# Mutating a minibinder against a Bradyrhizobium DUF2934 protein

Target, a DUF2934 domain-containing protein from Bradyrhizobium: MDRNEDSRELEREIERATRLASGVTDQTTYQRLIQFIEELRQGLRQRLAARRSRDATRARAHELWEQHGRPVGRDLEFWLQAERELRGDEND

Starting binder, 87 residues: MSEEEREEEEALERLTKTMIRFLKAAKPAVAKSESKEDVKDWRELLEGSRRRHERLGRLDEELAEKFDETLEVANRRIRELEEEEGR

A model of the two together, with the target as the first chain:
Amino acid sequence: MDRNEDSRELEREIERATRLASGVTDQTTYQRLIQFIEELRQGLRQRLAARRSRDATRARAHELWEQHGRPVGRDLEFWLQAERELRGDEND
Amino acid sequence: MSEEEREEEEALERLTKTMIRFLKAAKPAVAKSESKEDVKDWRELLEGSRRRHERLGRLDEELAEKFDETLEVANRRIRELEEEEGR
């Protein structure tokens, strides 16, 4: 599944729910809608954090590849090393 | 049953109850709306949320019924507003 598509879907839902909340006058309905929006925002933050982590791994793997002389056929090695460095905070 | 499993079940039950309370509050807001565009926005929101709960394995039969009841209210309200516009 494309993580960008999930994030865009959540963003559209948040915008829609926020627009609806601006037109609600009943306090109970408003509070429940705000709780719903907060749940959506939490889901979005989780999706964006996962995307940032993957992007950071890709960038670090590229740095490692350049530092080692841009060798042919070692892409997976550098990806796995980058994952270890970033996922566990094990060598920052 | 372990304590962690019990706590997870309780948390899931609270989330389902919170969603049902939201849906109960949404019904009268949808039914009273004078804006077809707003009701369509509600419908899109409800359909999207239903799909997401299903994808996450959080859509039990009771919650599915509540989503579907609220969606039916939205569909009926849209028809009423369209009839008023056609007169």

The site spans two helical stretches of the target and the loop between them. Hydrophobic L10, A17, L20, L33 and F36 lie among charged residues such as E9, E13, R16, R19, R32 and E39. The binder faces them with its helices 1 and 2.

All structures and binding effects here are predicted, not measured. Mutations are always in the binder, and each mutant is built on and compared with the baseline, the best design so far.

## 1. L45K + R52H

Both positions are on helix 2. L45 rests against target E13, A17 and F36, while R52 touches target L10 and forms a salt bridge with E13.

The predicted interaction suffers badly, and no reliable binding arrangement emerges. Lysine probably brings charge into a hydrophobic spot, and the shorter, mostly neutral histidine is a poor partner for E13. Either could be responsible.

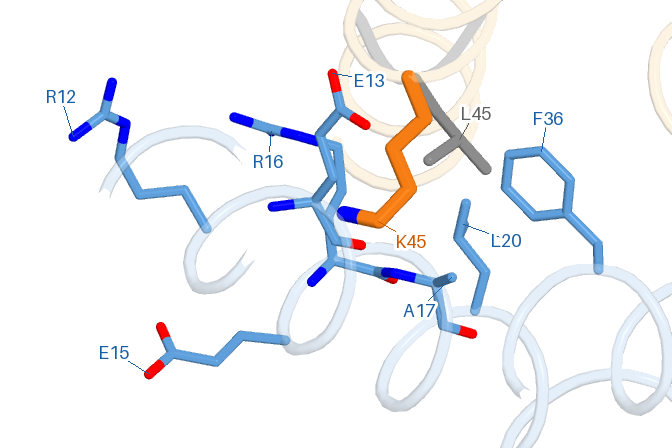
L45K overlaid on the baseline pose near target E13, A17 and F36, with the old side chain gray, the new one orange and target residues blue. These views use one predicted model apiece and draw its polar contacts as dashes; the text follows the consensus of the predictions, so the two can differ.

## 2. F22Y + D41Y

F22, on helix 1, nestles against target R32, L33 and F36. D41, on helix 2, touches target R16 and L20 and pairs its charge with R16 and R19.

Following these mutations, the target is expected to be bound far more weakly, with no trustworthy pose. The added hydroxyl at 22 may lack room or a polar partner, and tyrosine at 41 cannot make salt bridges.

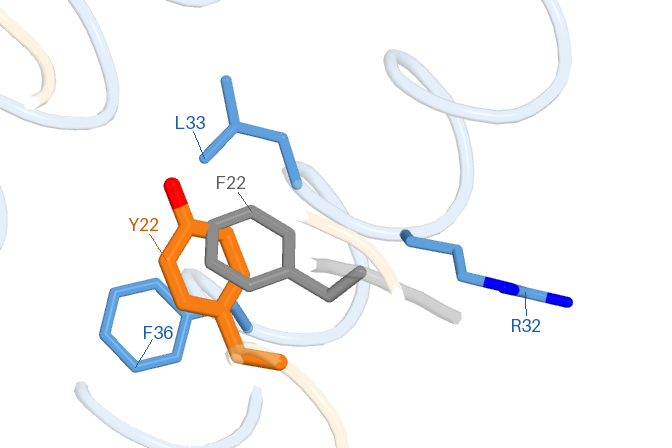
F22Y with target R32, L33 and F36.

## 3. L45R + R58F

L45 sits against target E13, A17 and F36. R58 is in a binder loop and has no consistent target contact.

The computed effect on binding is detrimental. The binder adopts a different pose, with its R45 against target Q31. Its F58 makes a backbone hydrogen bond to target R41 and touches target Q42 and R45. Arginine may be unsuited to the leucine's pocket, though the new phenylalanine could also encourage the move.

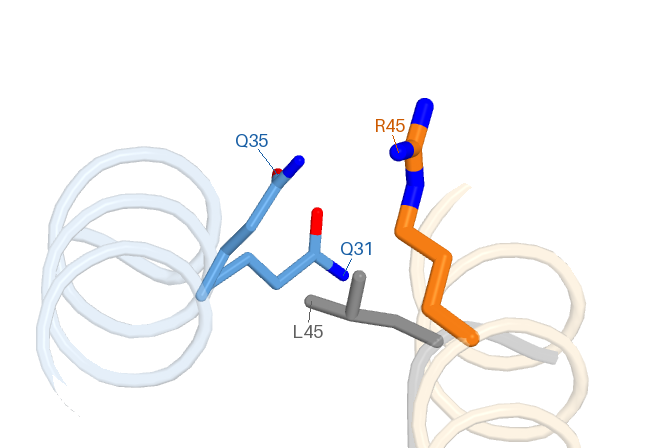
L45R near target Q31 and Q35, with the old binder overlaid on the mutant's pose.

## 4. E7R + P28K

Neither E7 nor P28, both on helix 1, makes lasting contact with the target.

This mutant looks like a better binder in the prediction and becomes the baseline. The new side chains also stay off the target, although binder W42 gains contact with target T29. The contacts offer little explanation. Removing a proline could steady the helix, but that cannot be separated from the charge changes.

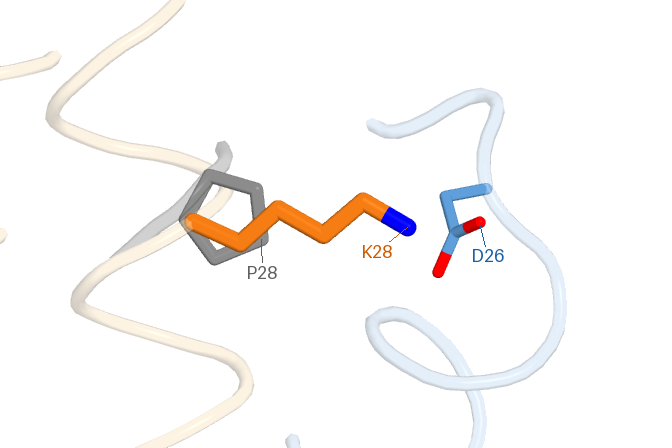
P28K with target D26.

## 5. D41M + G48N

D41 holds the salt bridges to target R16 and R19. G48, further along helix 2, only grazes target E9 and E13.

The modelled complex binds less tightly than the baseline. M41 lies against target R19 and L20, and N48 reaches E13. Binder E44 picks up a salt bridge to R16, while L45 loses its contact with that arginine. The likely cost is removing an acid from beside the target's arginines, which E44 apparently does not make up for.

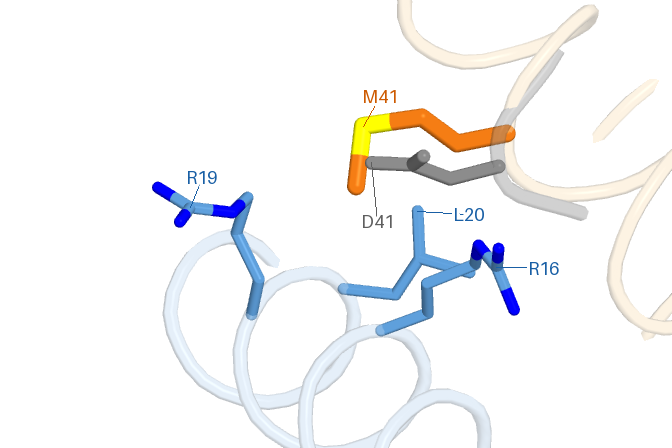
D41M with target R16, R19 and L20.

## 6. R21H + L45D + R55E

R21, on helix 1, leans on target R32 despite their matching charges. L45 contacts target E13, R16, A17 and F36. R55, on helix 2, touches target M1, pairs with D6 and lies near the like-charged R47.

The predicted interaction suffers severely, leaving no dependable pose. Aspartate at 45 is the main suspect, since it removes hydrophobic surface and puts an acid next to target E13. The other mutations may contribute.

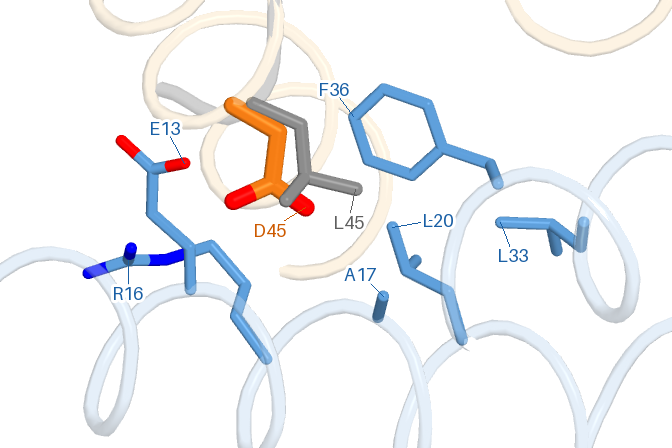
L45D overlaid on the baseline pose near target E13, R16, A17 and F36.

## 7. R21A + R51Y

R21 lies against target R32, and R51, on helix 2, forms a salt bridge with target E9.

After these changes, the target is expected to be bound about as well as before, so the baseline stays. A21 still touches R32, without the charge repulsion, while Y51 has no regular contact. Either both arginines matter little, or relief at 21 offsets a loss at 51.

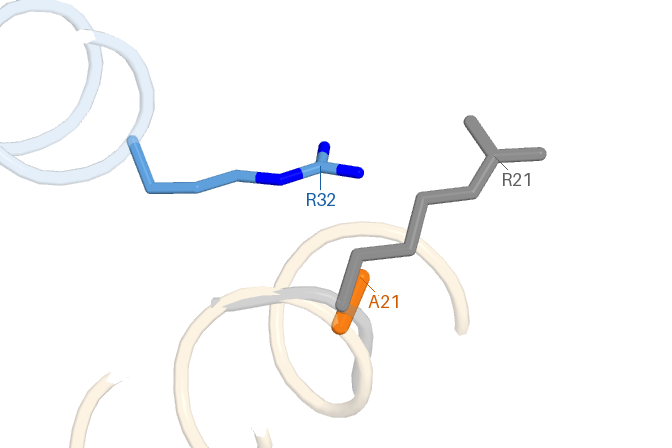
R21A with target R32.

## 8. A25R + L45A

A25, on helix 1, sits against target R32. L45 occupies the space by target E13, R16, A17 and F36.

The computed effect is strongly detrimental, and the binder finds no convincing placement. Alanine at 45 would leave a cavity, suggesting that size matters there as well as lack of charge. However, arginine at 25 could also crowd and repel target R32.

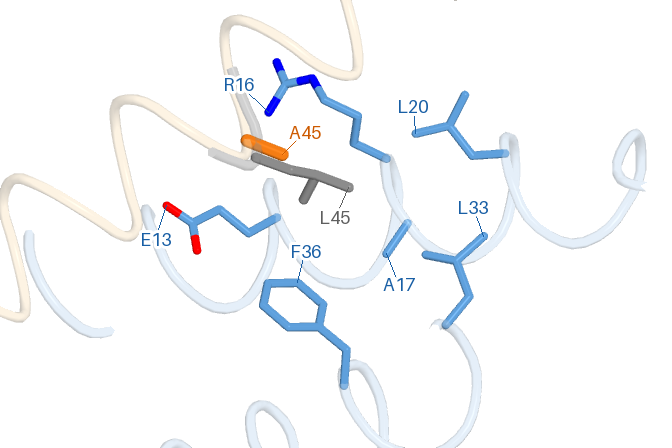
L45A overlaid on the baseline pose near target A17, L20, L33 and F36.

## 9. L45K + R52Q

Lysine again replaces the leucine beside target A17 and F36. This time R52, which touches target L10 and pairs with E13, becomes glutamine.

The mutant looks like a far worse binder in the model, with no credible pose. Lysine's nearness to target E13 seemingly does not rescue it. Still, both L45K mutants also remove the positive charge at 52, so the blame remains shared.

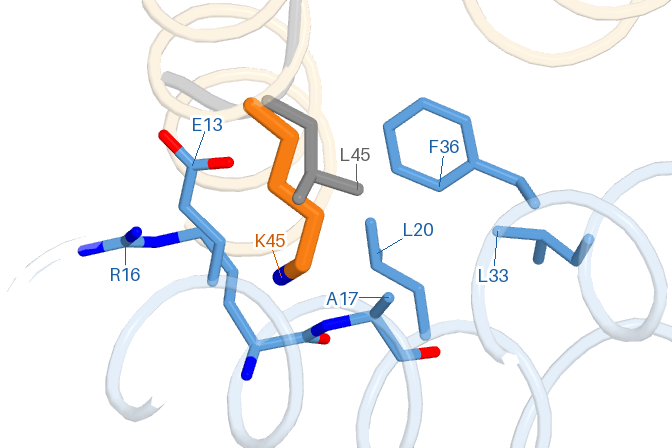
L45K overlaid on the baseline pose near target E13, R16, A17 and F36.

## 10. A29M + D38Y

A29, on helix 1, just brushes target T29. D38, on helix 2, touches target L20.

The complex is predicted to bind about as tightly as the baseline, and the mutations are not kept. M29 reaches target V24 and T29, while Y38 touches L20 and G23 and hydrogen bonds to the L20 backbone. Binder T18 gains contact with target Q35, but F22 loses R32 and W42 loses T29. Binder R21 also moves its charge away from R32. Added bulk near the target's loop seems to trade some contacts for others.

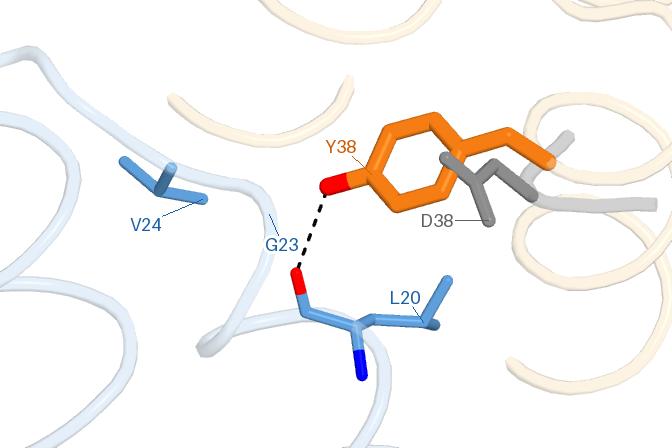
D38Y with target L20, G23 and V24.

## 11. F22Q + A25D + R51K

F22 contacts target R32, L33 and F36, A25 touches R32, and R51 pairs with target E9.

The modelled interaction suffers greatly, and no pose can be trusted. R51K preserves charge at a position that tolerated tyrosine in mutant 7, so the helix 1 changes are likelier causes. Glutamine gives up the aromatic surface, and aspartate may fit poorly in the alanine's space even with an arginine nearby.

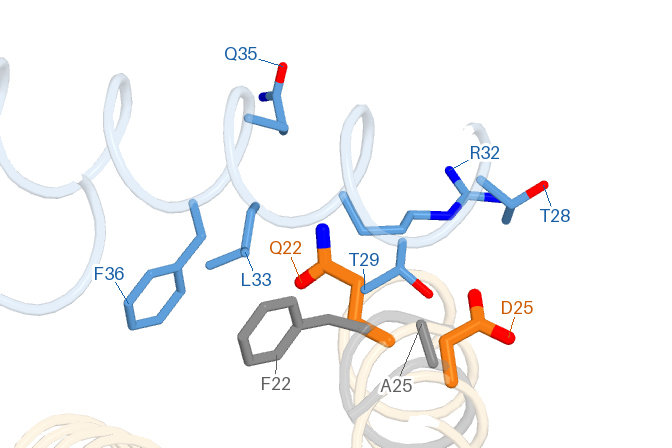
F22Q + A25D overlaid on the baseline pose near target T29, R32, L33 and F36.

## 12. M19I + E72A

M19, on helix 1, makes only glancing contact with target F36 in this baseline. E72, on helix 3, is off the interface.

With these mutations, the target is expected to be bound about equally well, and the baseline is unchanged. I19 settles against F36, and A72 stays clear of the target. Binder L15 gains contact with target E39, while F22 loses R32 and D41 loses some contact with R16. One hydrophobic side chain seems to stand in for another at 19.

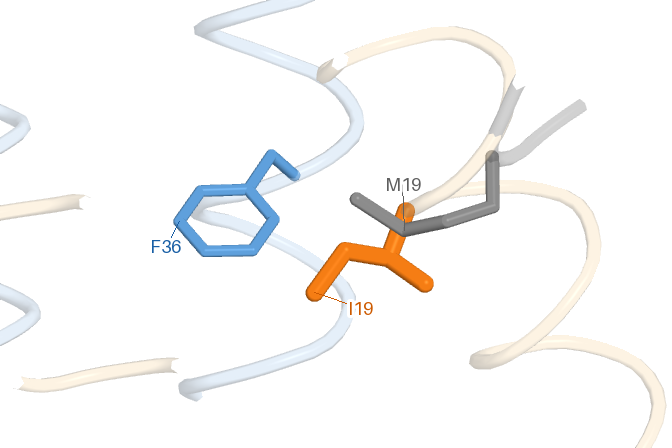
M19I with target F36.

## 13. A25S + W42V + S49L

A25 touches target R32. On helix 2, W42 covers target L20, T29 and L33, and S49 sits against F36.

The predicted effect is highly detrimental, with no well-defined pose. Valine probably covers too little of the surface the tryptophan occupied, leucine may crowd F36, and serine adds polarity at 25. These possibilities cannot be told apart here.

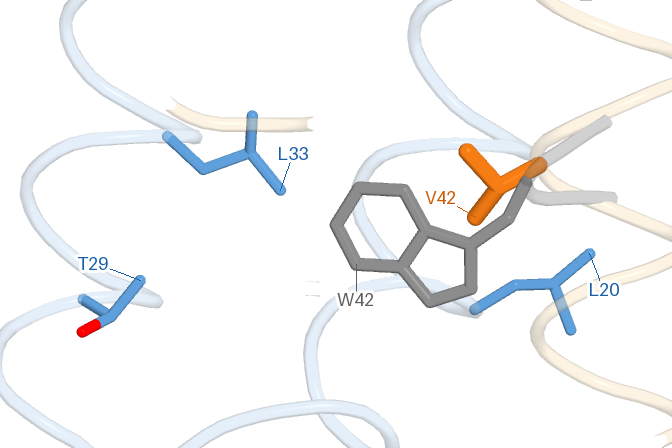
W42V with target L20, T29 and L33.

## 14. L15K + A74I

L15, on helix 1, and A74, on helix 3, both lack persistent target contacts.

The mutant looks like a better binder in the prediction and takes over as the baseline. Neither new residue engages the target consistently, so the contacts do not explain the gain. An indirect effect through the binder's own fold or surface charge is possible.

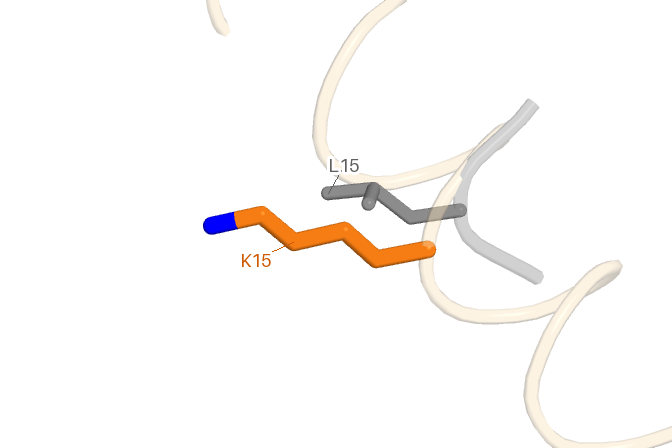
L15K, with no target residue close enough to be drawn.

## 15. R52K + R55E

R52 touches target L10 and pairs with E13. R55 now forms salt bridges with target D6 and E9.

The modelled complex binds about as tightly as the baseline, which is retained. K52 keeps the E13 salt bridge but loses L10, and E55 lets go of the target. This suggests that lysine can supply the charge at 52 and that the pairings at 55 are dispensable. It also makes R55E a less likely culprit in mutant 6.

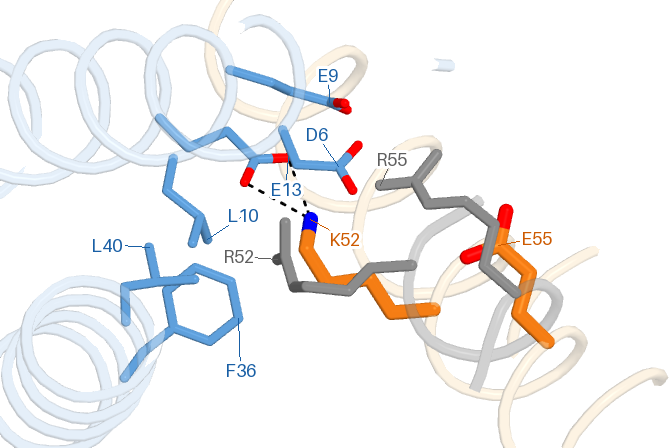
R52K + R55E with target D6, E9, L10 and E13.

## 16. D38E + L45Y

D38 rests on target L20, and L45 on target E13, A17 and F36.

The predicted interaction suffers, and the pose shifts. E38 only skims target G23. Y45 hydrogen bonds to target E13 and touches R16, A17 and L20, but not F36. On helix 1, T18 gains contact with target F36 and a hydrogen bond to E39, and A25 reaches L33, while R21 and F22 leave R32. Tyrosine is plausibly too large for the leucine's place, so the new contacts come at the expense of the original fit.

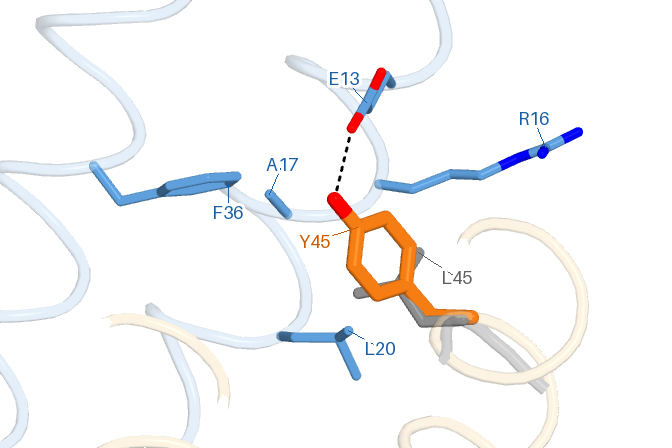
L45Y near target E13, R16, A17, L20 and F36, with the old binder overlaid on the mutant's pose.

## 17. T18I + W42Y + E44F

T18, on helix 1, lightly touches target Q35 and E39. On helix 2, W42 covers target L20, T29 and L33, and E44 lies against R16.

Following these mutations, the target is expected to be bound better, making this the new baseline. I18 sits firmly against Q35 and E39, Y42 keeps only L20, and F44 spreads across R12, E13 and R16. Binder R14 and K15 gain salt bridges to target E39, though F22 loses R32 and R52 approaches the like-charged target R47. The gain may come from I18 and F44 covering the nonpolar stems of long polar side chains, but no mutation is tested alone.

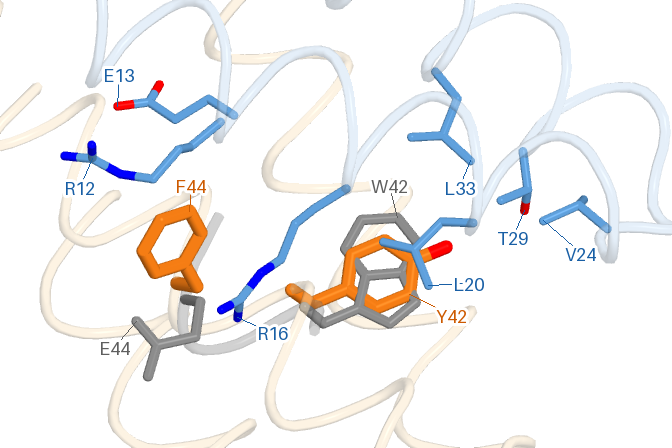
W42Y + E44F with target R12, E13, R16, L20, T29 and L33.

## What this target wants from a binder

The best design is mutant 17, predicted to bind far better than the start. It carries E7R + L15K + T18I + P28K + W42Y + E44F + A74I.

Final sequence: MSEEERREEEALERKTKIMIRFLKAAKKAVAKSESKEDVKDYRFLLEGSRRRHERLGRLDEELAEKFDETLEVINRRIRELEEEEGR

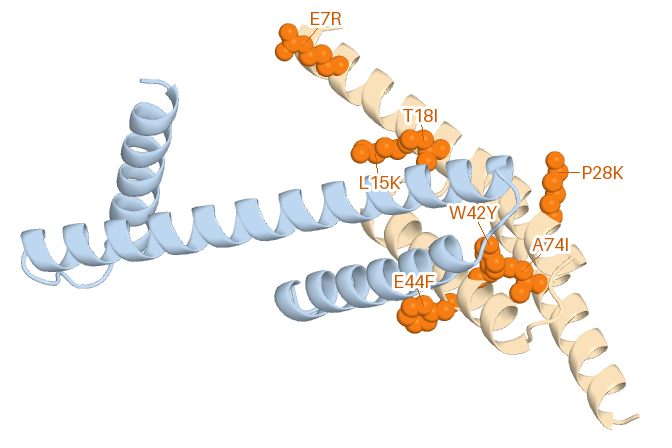
The whole final complex, with the target pale blue, the binder pale orange and side chains that differ from the start as orange spheres.

Because mutations always come in groups, the preferences at single positions are inferences. The predictions favor a closely fitted hydrophobic center: binder L45 against target A17 and F36, F22 against L33 and F36, a hydrophobic residue at 19, and an aromatic at 42 over L20. Alanine suits binder position 25 beside target R32, and I18 and F44 appear to extend the covered surface.

Around that center, they favor complementary charges: binder D41 facing target R16 and R19, and arginine or lysine at 52 facing E13. Binder R14 and K15 add pairings with target E39, while positions 21, 51 and 55 seem more forgiving.

The changes to avoid are charged, tiny or bulky replacements for L45, added polarity at 22 or 25, and loss of the acid at 41. Every mutant carrying one of these is predicted to bind more weakly.